Changing a minibinder against a ferritin-like diiron protein

The target is a bacterial ferritin-like diiron domain-containing protein.

Target sequence: MDTKKMIDALNKAVALEHTAVMQYKQHALLVSGLWRKEYAGFFSDQSESAHGHAHKFGQKVVILGGIPTVELGAPIRQSTDLEEMLNQDLELERAALQAYMDAHALADDNLPLRVMLENQIEAEQADIEELEMYLGMVQTSGLEREVNLRRVG

Starting binder sequence: MLTREERKRARRLKRLKKAFRKYFKLFKRAVAERDVESAAAYHKILMKLIRAIVKSRAGREFLYEVIFG

Modelled complex:
């Protein structure tokens, strides 16, 4: 395994997790409307999950002899519209999935790291699909957008 | 050939799928009727069901079929 390339790949994922921590936190604080309590809870949970992922893979970077990054892997997207928030989060989760897949391709015969990355890839895919389900329900309804417009203005 | 734990998970998933089909149908009806209060209540239930169901690949495949099929 090329350890320097693996450190760089893991740090790209860690940086995206840092973005996710902040973006989900912002979405949890800003979400409004008919379903705000449920989605605020979901976004808060996803922020905490991203924090755990950044910590877990940051520890792996240290074990490999690297320095875990403090950078953001993408711009933090802000919104007050639930459908837009879900799309922004979906885009970020897809970027994270790709980063973990890129790291997985570098694992070679490091079986423990490869298994760790495979588990993370499955978790990222589950997060993507959960977001797609919520987006589908919000889009099918249309009610949340209608109610928000009336209450605001 | 299923273990005890695998049978338990399969039964739980079967119950969750049945509940999801029921409440998704009720949700779509409430939306069509513009019944905001009911639609909100069903959406809340559906979110809890989705979170439980997405934990497995079989659950995710089921949700795709029902929501988007």

All structures and binding outcomes here come from a model, and none has been measured.

Problem: Val36, in the binder's second helix, rests against the target's Leu34. What does Val36→Glu do?

Solution: The mutant comes out ahead in the prediction and becomes the working design. Glu36 keeps that contact, binder Lys28 reaches target Thr140, and binder Arg60 loses its salt bridge to Glu122. These shifts don't clearly explain the gain.

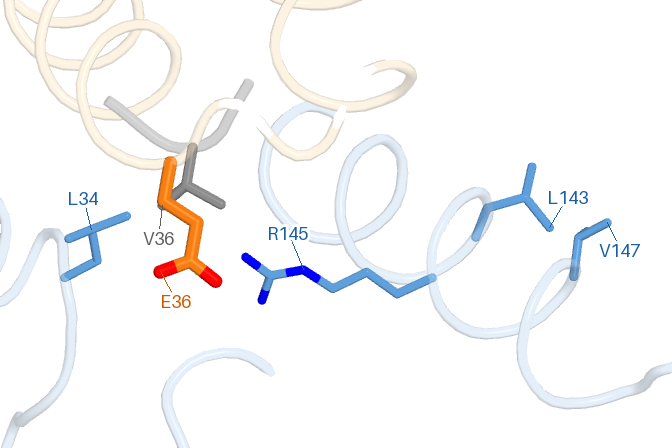
Val36→Glu near target Leu34, with the old side chain gray, the new one orange and target residues blue. These views use one predicted model apiece and draw its polar contacts as dashes; the description keeps to bonds found in a majority of the models.

Problem: Binder Met47 lies against target Glu38, Tyr39 and Tyr134, while Tyr64, in the third helix, touches Glu129 and Met133 and hydrogen-bonds to Glu132. How do Met47→Arg and Tyr64→Asn fare together?

Solution: The pair underperforms in silico and is dropped. Arg47 trades target Tyr39 for Phe42 and a hydrogen bond to Glu38's backbone, while Asn64 only grazes Met133. Either change could be responsible.

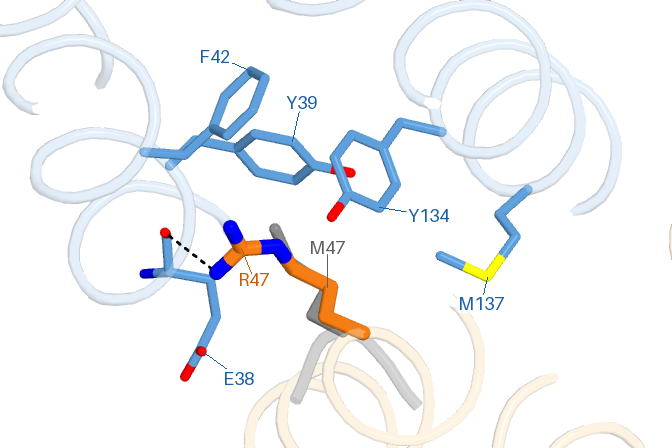
Met47→Arg among target Glu38, Tyr39, Phe42 and Tyr134.

Problem: Binder Ala40 also touches target Leu34. What happens with Ala40→Arg?

Solution: The prediction hardly moves, so alanine stays. Arginine keeps the contact and hydrogen-bonds to Leu34's backbone, a gain perhaps offset by pinning down a flexible side chain.

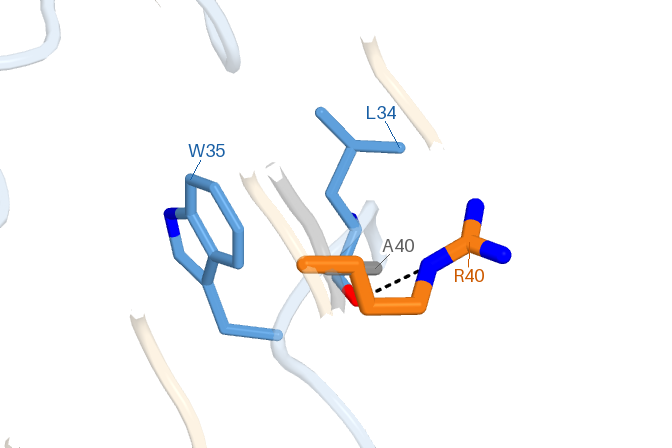
Ala40→Arg beside target Leu34 and Trp35.

Problem: Phe27, in the binder's first helix, leans on target Trp35. What about Phe27→Tyr?

Solution: The modelled interaction is about as strong as before, and Phe27 stays. Tyrosine exchanges the Trp35 contact for a hydrogen bond to the backbone of target Met137, apparently an even trade.

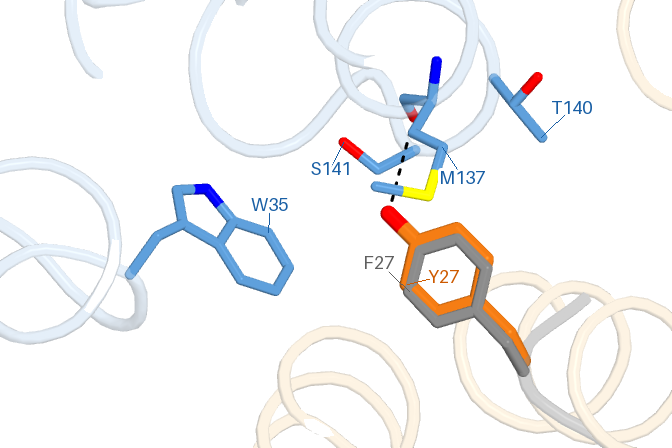
Phe27→Tyr with target Trp35 and Met137.

Problem: Ile50, in the binder's second helix, nestles among target Met133, Tyr134 and Met137. How does Ile50→Tyr do?

Solution: This mutant is far less likely to bind, by the model, and is discarded. It cannot be placed reliably on the target. Plausibly, a bulky ring with a polar tip does not fit this hydrophobic patch.

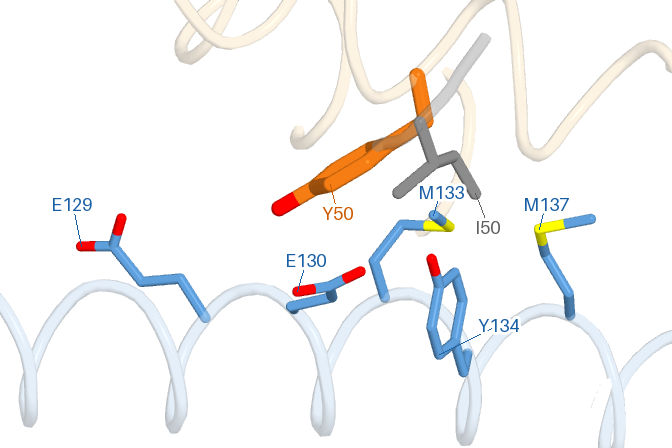
Ile50→Tyr with target Met133, Tyr134 and Met137.

Problem: In the binder's third helix, Arg57 forms a salt bridge with target Glu122, and Phe68 lies over Glu132 and Gly136. What comes of Arg57→Pro with Phe68→Tyr?

Solution: The mutant outperforms the working design in silico, and both changes carry forward. Pro57 makes no lasting target contact, while Tyr68 keeps its packing and hydrogen-bonds to the backbones of both partners. Binder Ala39 also meets target Trp35. The hydroxyl may anchor the ring, or proline may stiffen the local backbone, but their effects can't be separated.

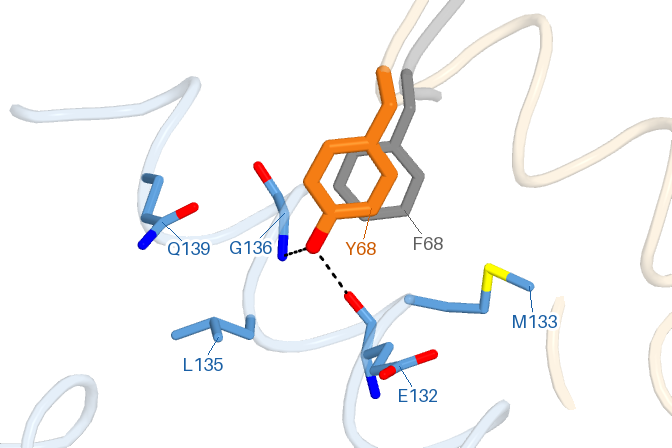
Phe68→Tyr against target Glu132 and Gly136.

Problem: Binder Phe27 now touches target Trp35 and Ser141. What does Phe27→Leu do?

Solution: The modelled interaction gets weaker, so phenylalanine remains. Leu27 settles on target Met137 instead, and binder Ala39 also loses Trp35. Since tyrosine is tolerated, a large aromatic side chain seems to matter here.

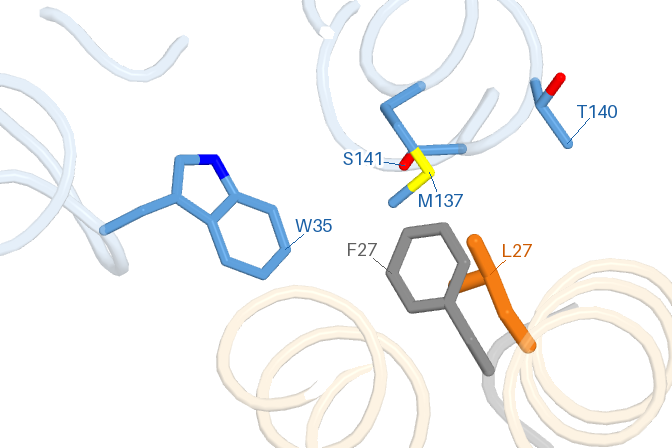
Phe27→Leu with target Trp35, Met137 and Ser141.

Problem: Binder Val31 contacts target Ser141, and binder Glu36 contacts Leu34. What if Val31→Leu is combined with Glu36→Val?

Solution: The pair comes out far behind in the prediction and is set aside, with no dependable binding arrangement. Undoing the earlier gain at position 36 probably costs something, and leucine may crowd Ser141, but neither is isolated here.

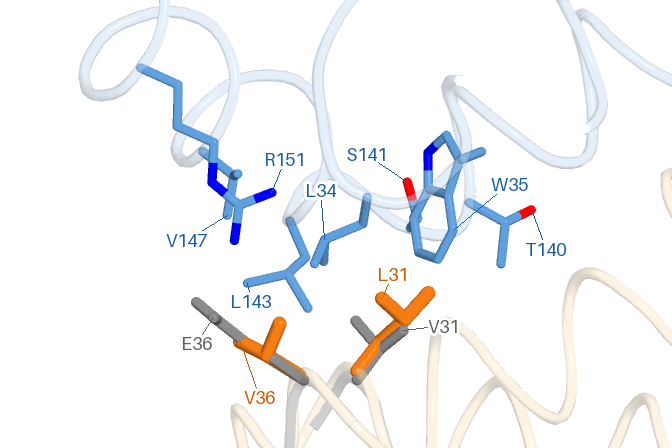
Val31→Leu and Glu36→Val laid onto the earlier design's pose, near target Leu34 and Ser141.

Problem: With binder Phe27 on target Trp35 and Ser141, and Glu36 on Leu34, how do Phe27→Asn and Glu36→Lys fare?

Solution: Together they are expected to hurt, and neither is kept. Asn27 just brushes Ser141, and Lys36 finds no steady partner. Losing the ring, reversing the charge, or both could explain it.

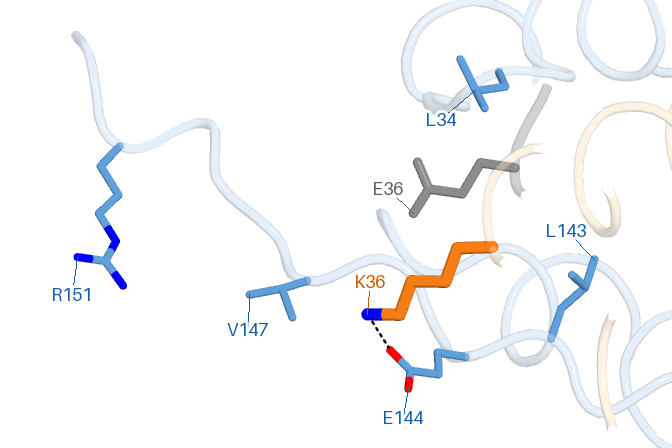
Glu36→Lys near target Leu34, Glu144 and Arg151.

Problem: Phe24, in the binder's first helix, sits against target Thr140. What follows from Phe24→Ile?

Solution: The mutant underperforms in silico and is left behind. Ile24 has no stable target contact, and binder Lys28 loses Thr140 too. Isoleucine probably lacks the ring's reach.

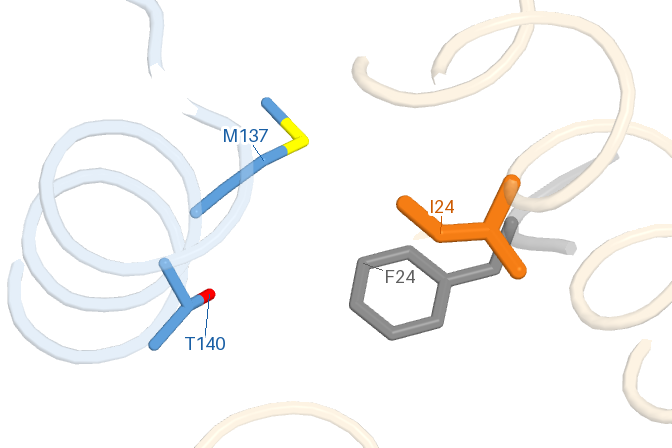
Phe24→Ile near target Met137 and Thr140.

Problem: Ile67, near the binder's C-terminus, covers target Met133 and Gly136. What about Ile67→His?

Solution: By the model, binding becomes less likely, so Ile67 stays. His67 touches target Glu132 instead, and the binder's first helix rearranges its contacts. A polar ring may be a poor match for this nonpolar spot.

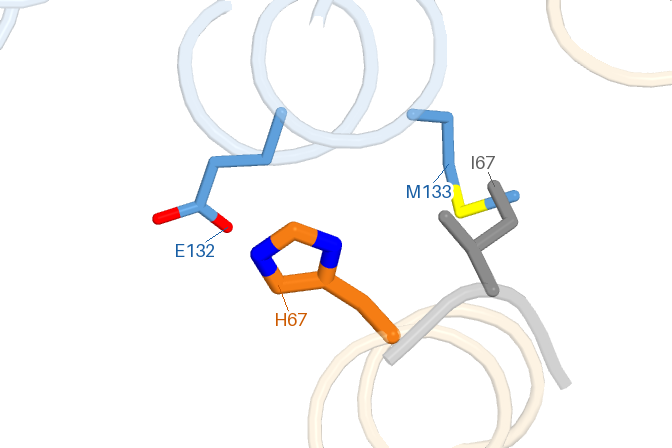
Ile67→His near target Glu132 and Met133, with the old binder laid onto the new pose.

Problem: Binder Ala39 touches target Trp35, while binder His43 sits among target Trp35, Tyr39 and Met137 and hydrogen-bonds to that tyrosine. What do Ala39→Met and His43→Phe do?

Solution: The modelled interaction gets much weaker, and both changes are dropped. Phe43 keeps the same neighbors but cannot make the hydrogen bond, and Met39 contacts target Leu143 in place of Trp35. The missing bond and the added bulk are both plausible causes.

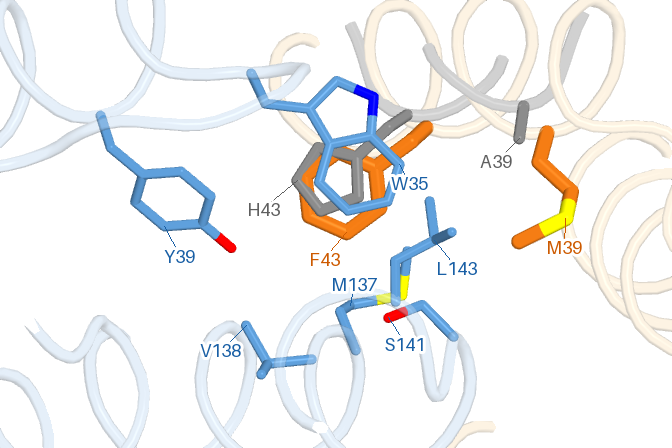
His43→Phe and Ala39→Met with target Trp35, Tyr39, Met137 and Leu143.

Problem: Binder Phe24 still rests on target Thr140. How does Phe24→Asn compare?

Solution: It comes out behind the working design in the prediction and is not kept. As with isoleucine, binder positions 24 and 28 both lose Thr140. A polar and a nonpolar replacement share this pattern, which points to size and shape.

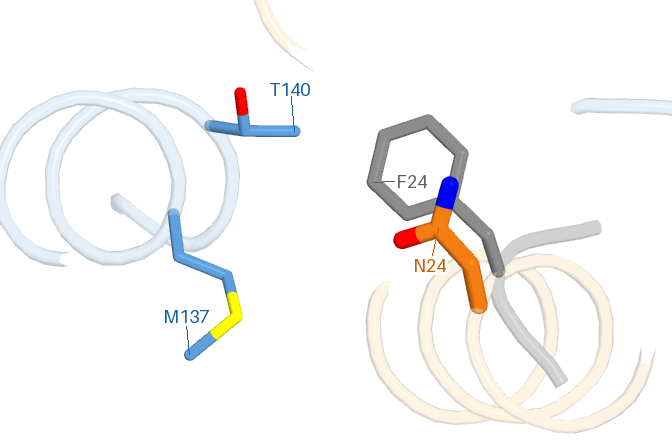
Phe24→Asn near target Met137 and Thr140.

Problem: Binder Tyr64 lies against target Glu129, Glu132 and Met133, with a hydrogen bond to Glu132. What happens with Tyr64→Lys?

Solution: The change is expected to help and joins the working design. Lys64 only skims Met133, though binder Arg60 regains its salt bridge to target Glu122. Packing doesn't explain the gain, but a positive charge may suit this glutamate-rich surface even without direct contact.

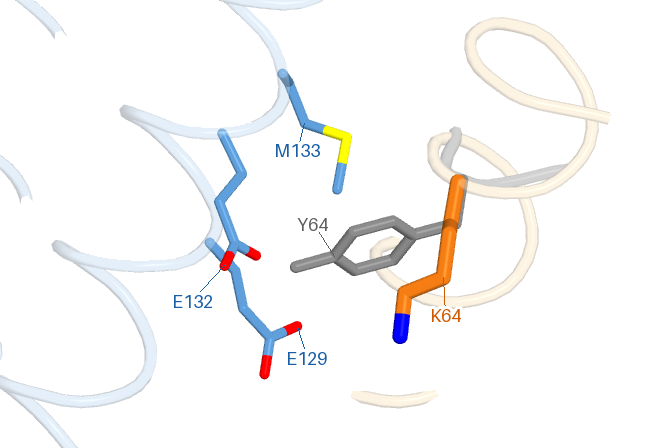
Tyr64→Lys beside target Glu129, Glu132 and Met133.

Problem: Binder Ala40 meets target Leu34, and binder Ile67 meets Met133 and Gly136. What comes of Ala40→Arg with Ile67→Val?

Solution: The mutant is roughly level in silico, so the working design stands. Both residues keep their contacts, and Arg40 adds a salt bridge to target Glu38. Unlike histidine, valine preserves the branched, nonpolar character that position 67 seems to need.

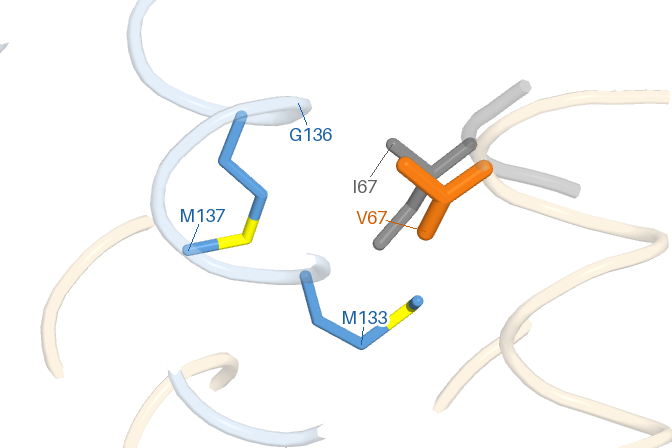
Ile67→Val against target Met133 and Gly136.

Problem: Ala52, in the binder's second helix, has no consistent contact with the target. What does Ala52→Gly do?

Solution: The mutant is less likely to bind, by the model, and alanine stays. Gly52 has no steady partner either, and the contacts give no clear explanation: binder Arg34 nears the like-charged target Arg145, but binder Lys64 gains a salt bridge to Glu129. Glycine's flexibility may destabilize the helix.

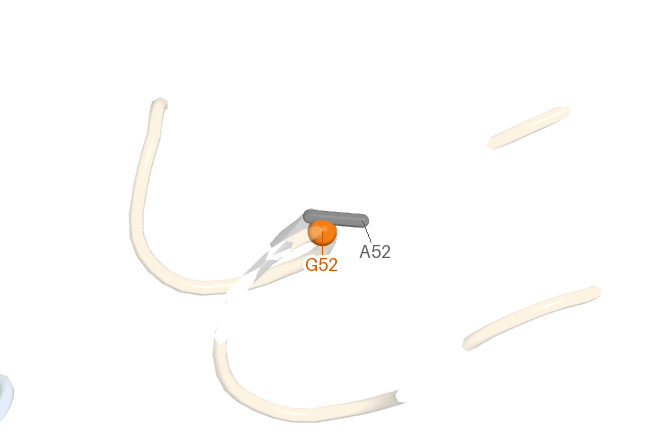
Ala52→Gly, with no target residue close enough to draw.

The best design overall carries Val36→Glu, Arg57→Pro, Tyr64→Lys and Phe68→Tyr. It comes out far ahead of the start in the prediction, with a confidently modelled interface.

Final binder sequence: MLTREERKRARRLKRLKKAFRKYFKLFKRAVAERDEESAAAYHKILMKLIRAIVKSPAGREFLKEVIYG

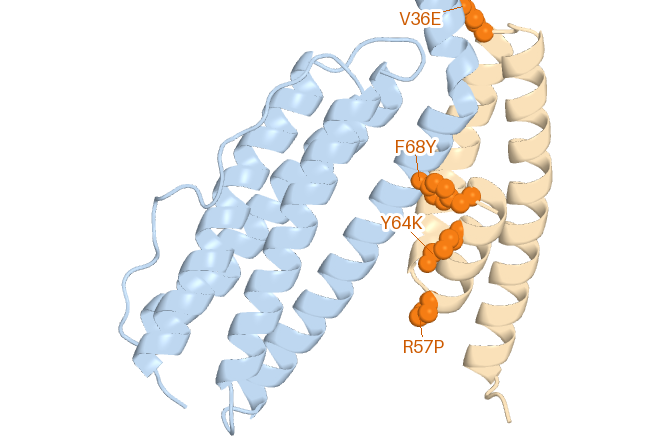
The final complex, with the target pale blue, the binder pale orange and side chains that differ from the start as orange spheres.

The predictions favor a binder whose second helix covers the target's hydrophobic patch of Trp35, Tyr39, Met133, Tyr134 and Met137. Binder His43, Leu46, Met47 and Ile50 do that job, with a compact aliphatic side chain preferred at 50. The hydrogen-bonding His43, the nonpolar Met47 and the small Ala39 and Val31 look worth keeping, though each is changed only as part of a pair. On either side, the model favors aromatic rings at binder positions 24 and 27 and a branched nonpolar residue at 67.

Around that core, the predictions favor positive charge facing the target's acidic residues: binder Arg51 pairs with Asp45 and Glu130, Arg60 pairs with Glu122 and Glu129, and lysine outperforms tyrosine at 64. Glutamate is preferred to valine at 36, and Tyr68 with its backbone hydrogen bonds is favored alongside Pro57. They argue against tyrosine at 50, smaller side chains at 24 or 27, histidine at 67 and glycine at 52. An extra polar contact, such as arginine offers at 40, is not by itself expected to help.